A lysine on a loop of the target, a DUF305 domain-containing protein from Actinomycetes, stands out from an otherwise largely acidic, helical site. Four side chains of the starting 73-residue minibinder meet it.

Target sequence: MSGMDHGRGNSSASASATAEAGSTDFNDADVTFAQMMNPHHEQALEMAELADGRASGTEVKIEKAQDPEIKTMTGWLESWNKPTAMESMPGMDHGSGDGMMSEADMEHLEGMKGAEFDKMFAEMMIEHHNGAISMAQDEQKNGKNADAVKMAGDIVEGQSAEVKQLQGIVDRL

Starting binder: SEIEAQIRDTLGYIEGAQARIAAHREELAQAEANPEDDDSRFWIPRYRRWIEKYQRWLRELRAELAELRRRAA

This is the structural model for those sequences.
Amino acid sequence: MSGMDHGRGNSSASASATAEAGSTDFNDADVTFAQMMNPHHEQALEMAELADGRASGTEVKIEKAQDPEIKTMTGWLESWNKPTAMESMPGMDHGSGDGMMSEADMEHLEGMKGAEFDKMFAEMMIEHHNGAISMAQDEQKNGKNADAVKMAGDIVEGQSAEVKQLQGIVDRL
Amino acid sequence: SEIEAQIRDTLGYIEGAQARIAAHREELAQAEANPEDDDSRFWIPRYRRWIEKYQRWLRELRAELAELRRRAA
């Protein structure tokens, strides 16, 4: 009956088990993508809010357009019966290339304003975006859910363009 | 002065922080009028948090202004 290895995805290439990896329209990569990208987007939203009160240049102000994606990914996790909040670090450290700022990094940025803010913000946001691009590329390679894979492609394209803009700011300062 | 320029800059940031607080208070009031709406549920906690952060920032800016004025005297 149900409950055999059918829900495990493709980690085992057992053809004889006729594993029902296709019995769902999502896999572990899709779940990881949504779980990691949501707090990543939340931090981008917080950084954009800081820029509104501190930046001197208009190019450092990131749009708050990421809130629809936060809601979408939350909805996916809910529909998949997966946790929507990451309350603690799962044992992987922040330096694993996700580009997330620490609390200390955020506090440092919060104490800055003007041109110093613009440069620090652009440098941090480049690292942040590169982490998002890396996670989105992993989803494009390993994800099963068509909506999540599509969002990942949009993130790679959009955030790569923003990295070019941010790098231009860094190079001028 | 350089201290006078710093005072003018700090006053500008104070005005900006006050404007952000006022804008978020208005946005919060609008969201709270329809608290069951999905967008309202998403934004209410964020507006509250940002108002608190800007109130802290404003206190820091005012302390900086007071110190600059003492140095200018």

All structures and binding effects here are inferred by computation, not observed. That lysine is target K113, contacted by Y13 on the binder's first helix and W57, L61 and E64 on its second. Each candidate makes substitutions in the baseline, the best binder so far, and is compared with it.

Problem: Is F42Y/E64D worth synthesizing for tighter binding?

Solution: No, it is predicted to bind worse. Binder F42, on the second helix, rests against target L45, D67, I70 and K71; tyrosine leaves this patch to hydrogen-bond with target E42. The shorter D64 loses the salt bridge to target K113. Either change could be responsible.

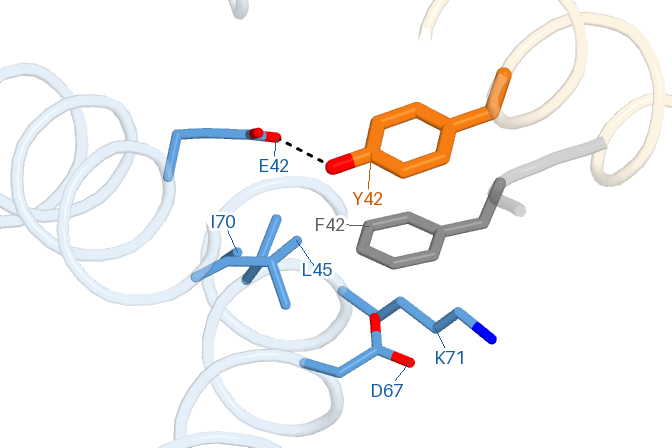
F42Y near target E42, L45 and I70, with the old side chain gray, the new orange and target residues blue. Here and below, any dashes link polar atoms that lie close in one sampled model; the text counts only contacts that most of the models share.

Problem: Suppose F42M/E64I is introduced. What happens to binding?

Solution: It is expected to weaken. Methionine keeps only target I70 and K71, and uncharged isoleucine cannot pair with target K113. Binder R46 gains contacts with target L45 and D67, apparently too little compensation.

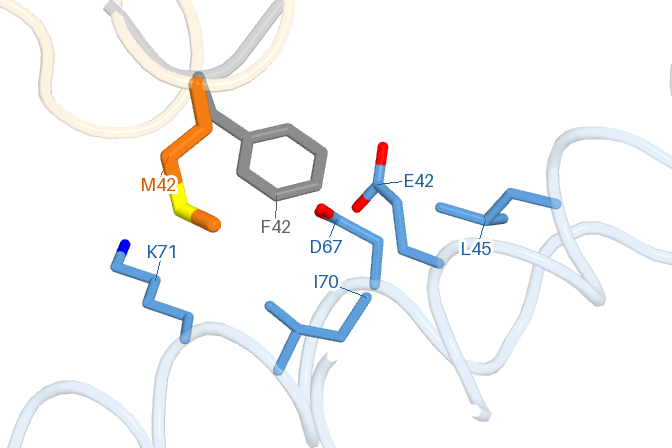
F42M with target L45, D67, I70 and K71.

Problem: With Y54N/W57F, is the complex more or less stable?

Solution: More stable, by prediction, and this becomes the baseline. On the second helix, asparagine keeps the hydrogen bond to target E49 while giving up tyrosine's packing and backbone bonds. Phenylalanine lies against target R54 and K113, as tryptophan does. Smaller side chains may fit more easily, but the contacts do not explain the gain.

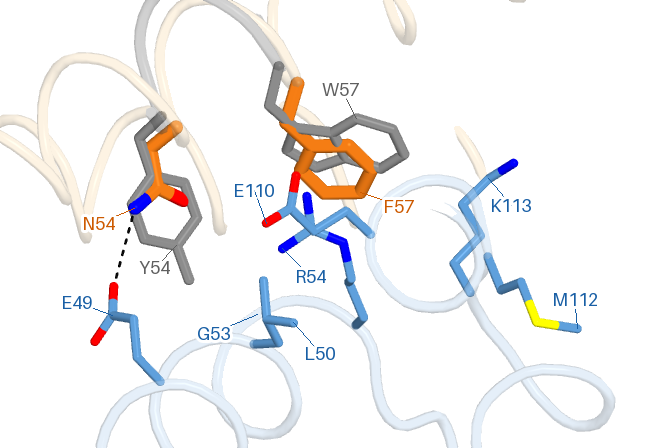
Y54N/W57F with target E49, G53, R54 and K113.

Problem: Does R56G/L61M tighten or loosen binding?

Solution: It loosens in the model. Binder R56 only grazes target E110, and methionine preserves leucine's contact with target K113. With so little changed at the interface, glycine's tendency to destabilize helices is a plausible cause.

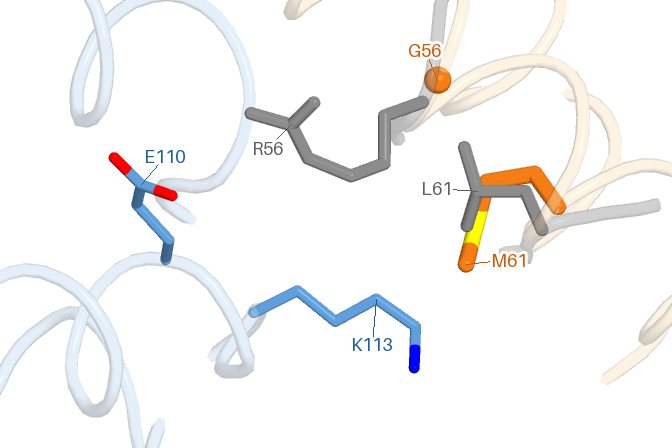
R56G/L61M with target E110 and K113.

Problem: If I introduce F42M/E64V, does binding go down?

Solution: Yes, predicted binding drops. Methionine again misses target L45 and D67, and valine forfeits the salt bridge to target K113. Because both positions change together, their costs cannot be separated.

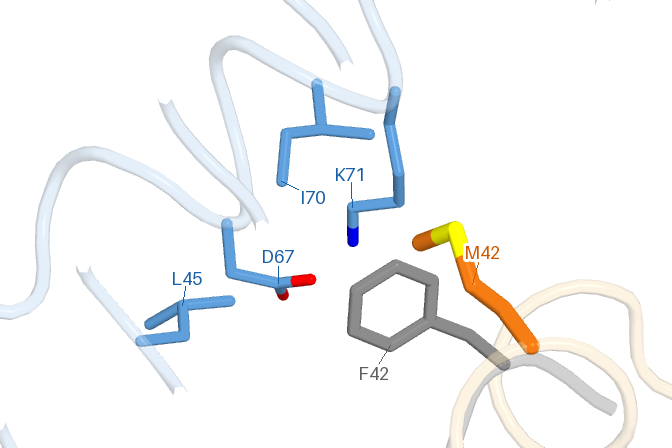
F42M beside target L45, D67, I70 and K71.

Problem: Is F42L/L61V worth making for tighter binding?

Solution: Probably not; computed binding looks unchanged, so the baseline stays. Leucine retains only target K71, while valine still reaches target K113. New polar contacts from binder W43 and R46 to target D67 may offset the lost packing.

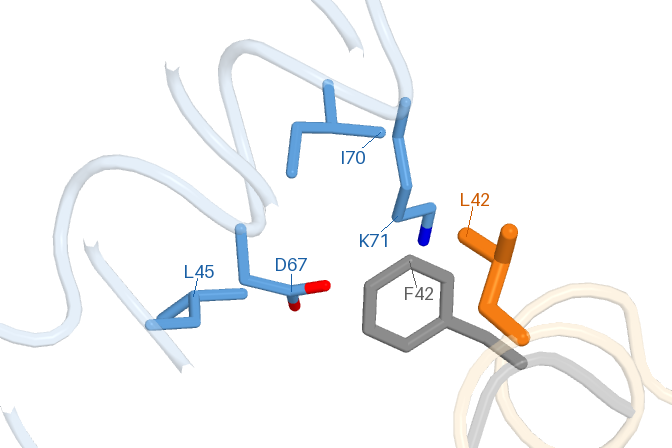
F42L with target L45, D67, I70 and K71.

Problem: Suppose the binder carries Y13L/W50V. How does binding respond?

Solution: It is predicted to weaken greatly, with no reliable bound arrangement. In the baseline, Y13 lies against target R54 and K113 and hydrogen-bonds to the G114 backbone, while binder W50 covers target L45, E46 and E49. Smaller aliphatic residues offer neither broad rings nor hydrogen bonds, which may explain the loss.

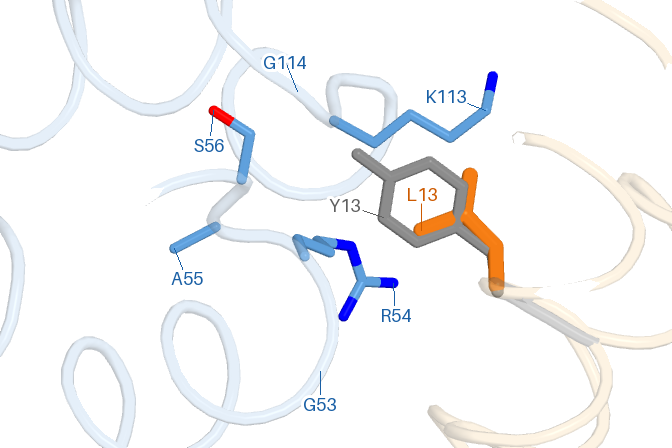
Y13L overlaid on the baseline pose, with target R54, K113 and G114.

Problem: Does Y13T/R20D make the complex more or less stable?

Solution: Much less stable, as modelled. Threonine touches target K113 but loses R54 and G114. On the first helix, R20 forms salt bridges with target E49 and D52; aspartate puts a negative charge beside both, probably turning attraction into repulsion.

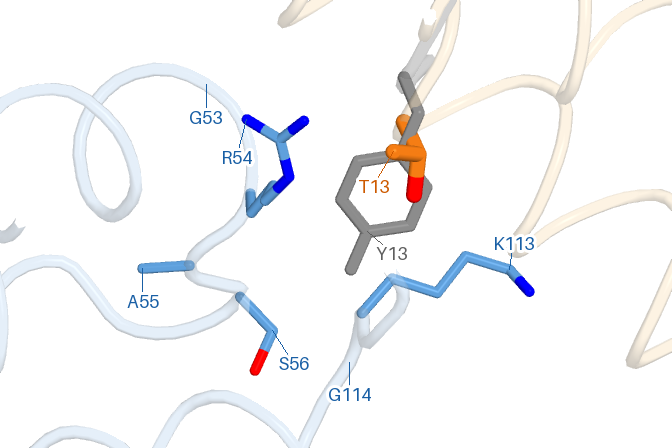
Y13T with target R54, K113 and G114.

Problem: With F42K/F57M, is binding tightened or loosened?

Solution: Greatly loosened, by prediction, and the binder cannot be placed with confidence. Flexible chains replace the rings facing target I70 and K113, plausibly undermining both ends of the interface at once.

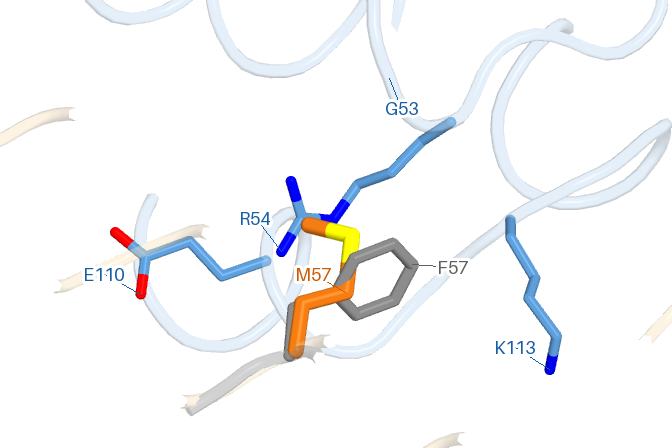
F57M overlaid on the baseline pose, with target R54 and K113.

Problem: If I introduce R49I/F57S, does binding fall?

Solution: Yes, computed binding falls sharply, and no dependable pose emerges. Isoleucine cannot reproduce binder R49's salt bridges to target E42 and E46, and serine is probably too small to cover target R54 and K113.

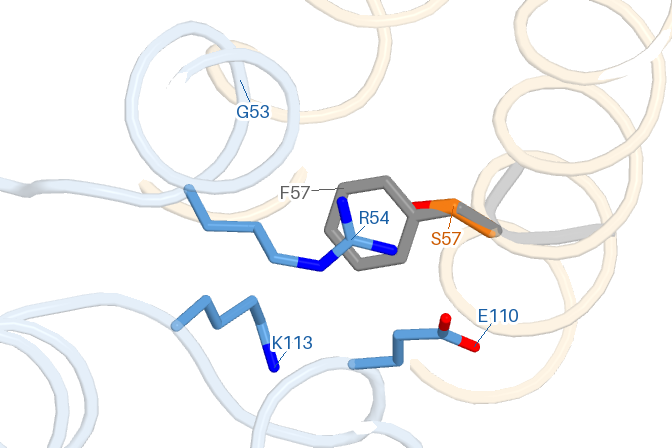
F57S overlaid on the baseline pose, with target R54 and K113.

Problem: Is D39E/R46L worth synthesizing to improve binding?

Solution: Probably not; predicted binding is about the same. On the second helix, E39 keeps the salt bridge to target K71 but approaches the like-charged D67. Leucine gives up the bridge to target E42, suggesting that this pairing is dispensable.

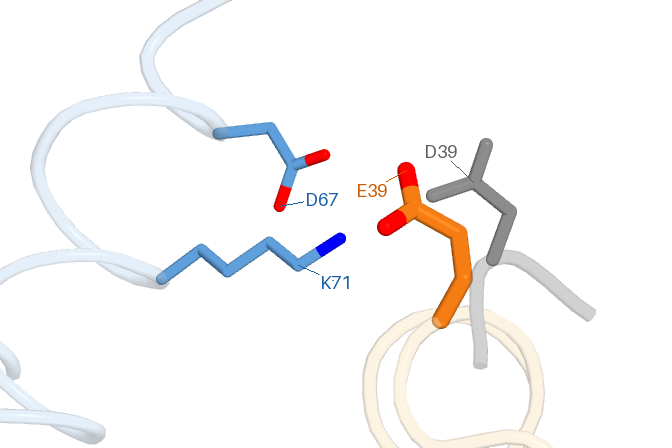
D39E with target D67 and K71.

Problem: Suppose D39E/K53Q goes in. What happens to binding?

Solution: It is expected to weaken. Binder E39 still pairs with target K71. Glutamine, midway along the second helix, contacts target L50 and E110 but lacks lysine's salt bridges to E46 and E110. It may surrender charge without adding enough nonpolar character, though its effect is not isolated.

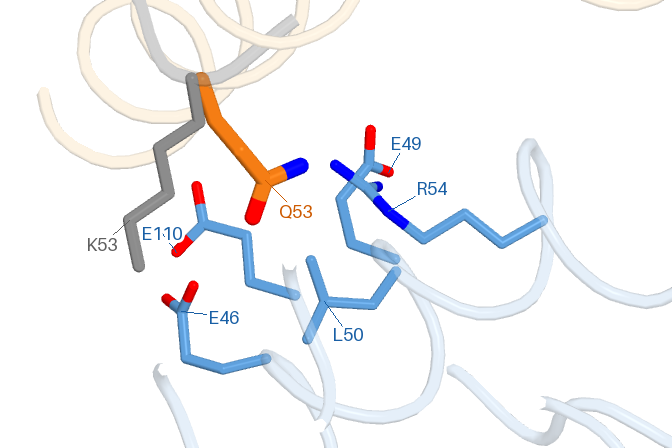
K53Q with target E46, L50 and E110.

Problem: With W43K/F57L, does the complex gain or lose stability?

Solution: It loses a great deal in the model. Lysine abandons tryptophan's packing against target L45 and D67, and leucine merely brushes target R54. Binder Y13 also loses target R54 and G114, suggesting that the ring at 57 helps organize the neighbouring contacts.

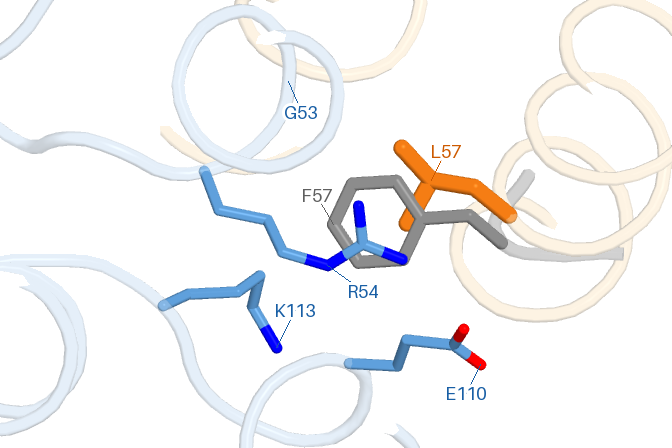
F57L with target R54 and K113.

Problem: Does Y13L/W50T tighten or loosen binding?

Solution: Predicted binding loosens severely, leaving the pose uncertain. Like valine, threonine is probably too small to replace tryptophan over target L45, E46 and E49. Both come paired with Y13L, however, so neither lost ring can be blamed alone.

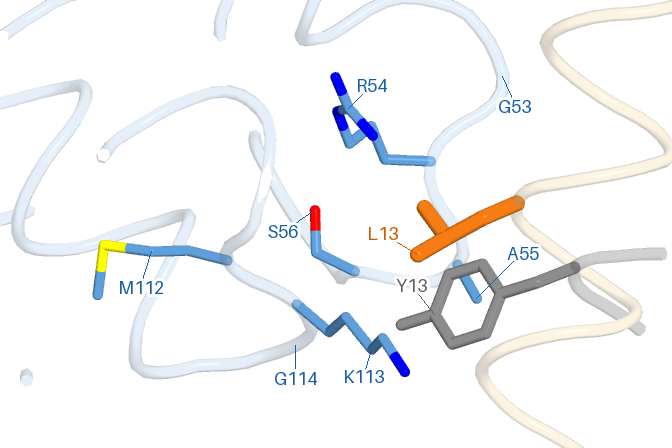
Y13L with target R54, K113 and G114.

Problem: If I introduce D39R/R46V, does binding go down?

Solution: No, computed binding holds steady, and the baseline is kept. The salt bridges to target K71 and E42 both disappear. Such pairs may contribute little when water competes for the charges.

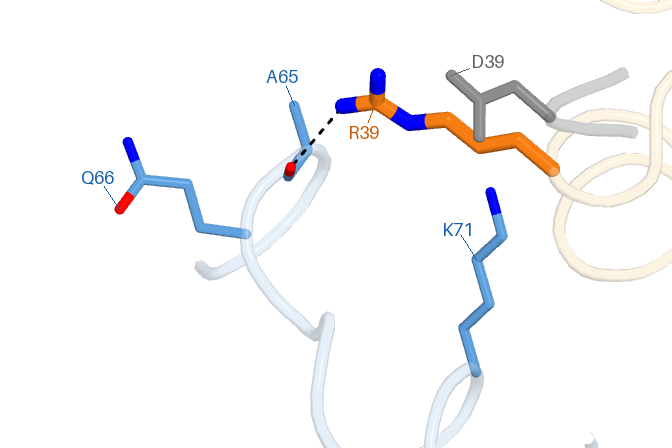
D39R with target A65, Q66 and K71.

Problem: Is W43K/K53V worth synthesizing for tighter binding?

Solution: Yes, it is predicted to bind better and becomes the baseline. K43 makes no lasting contact, and valine trades lysine's salt bridges for light touches on target E46, L50, R54 and E110. Elsewhere, binder R41 and R46 gain bridges to target E78 and D67 respectively, and binder F42 reaches target T74. The benefit may come from this resettling, but neither substitution earns sole credit.

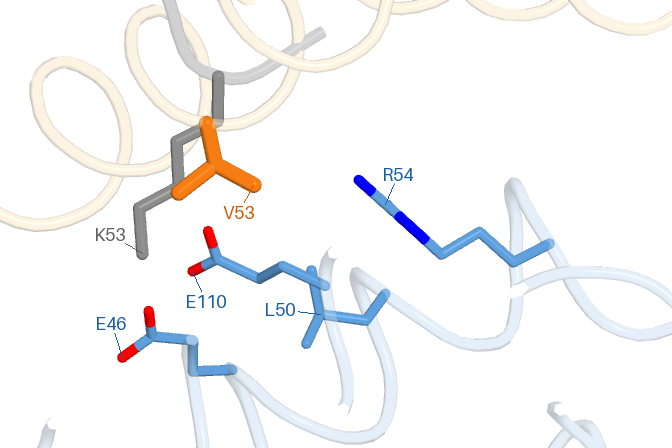
K53V with target E46, L50, R54 and E110.

Problem: Suppose A23E/F42I is introduced. What happens to binding?

Solution: It is expected to weaken greatly. Position 23, on the first helix, has no stable target contact before or after. Binder F42 spans target I70, K71 and T74, whereas isoleucine only skims I70, making lost packing the likelier cause.

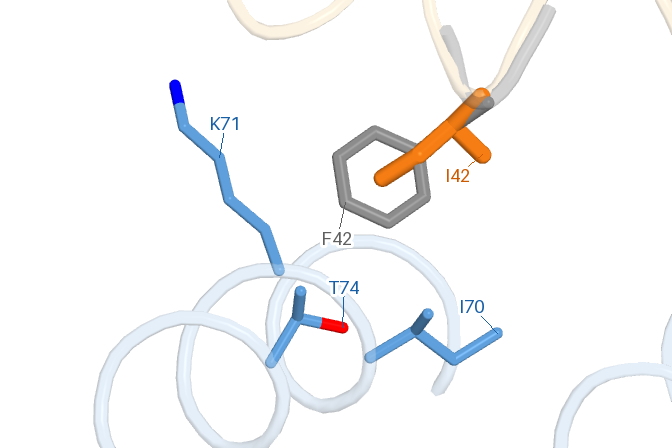
F42I with target I70, K71 and T74.

Problem: With F42W/F57W, is the complex more or less stable?

Solution: Far less stable, by prediction, with no trustworthy pose. Larger rings replace those against target I70 and K113. The starting binder accommodates W57, so crowding at binder position 42, or the combination, is a reasonable guess.

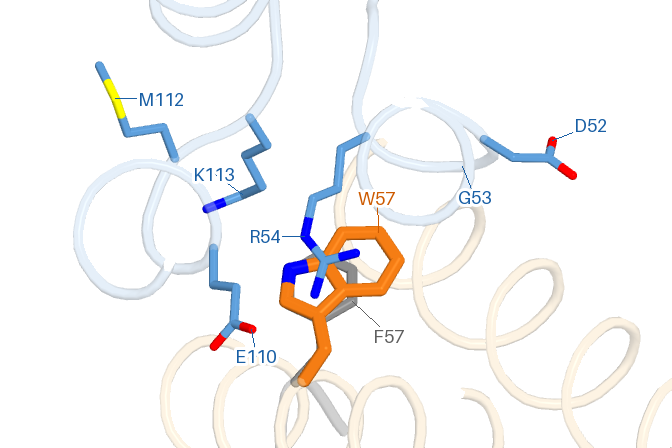
F57W with target R54, E110 and K113.

The best design overall carries W43K/K53V/Y54N/W57F. It has a confidently modelled interface and is predicted to bind better than the start.

Final binder: SEIEAQIRDTLGYIEGAQARIAAHREELAQAEANPEDDDSRFKIPRYRRWIEVNQRFLRELRAELAELRRRAA

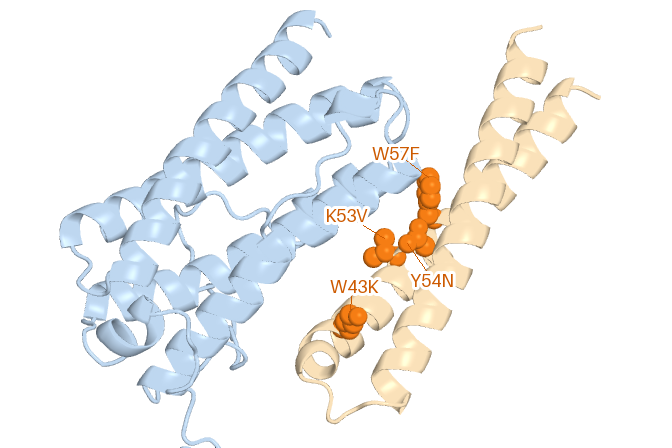
The final complex, with the target pale blue, the binder pale orange and substituted side chains as orange spheres.

The predictions favor an aromatic framework on the binder: Y13 and F57 at the target's K113 loop, W50 over target L45 and E49, and F42 against target I70, K71 and T74. Around it, they favor complementary charges, notably binder R20 facing target E49 and D52, and binder E64 facing target K113. Binder R49 also pairs with target acids, while the salt bridges from binder positions 39 and 46 seem more negotiable.

Modest side chains suit binder positions 53 and 54, with valine favored alongside K43 and asparagine alongside F57. Since every candidate changes two residues, these individual preferences remain inferences. The predictions argue against stripping the aromatic framework, enlarging both phenylalanines together, putting glycine in the second helix, or pointing an acid at target E49 and D52.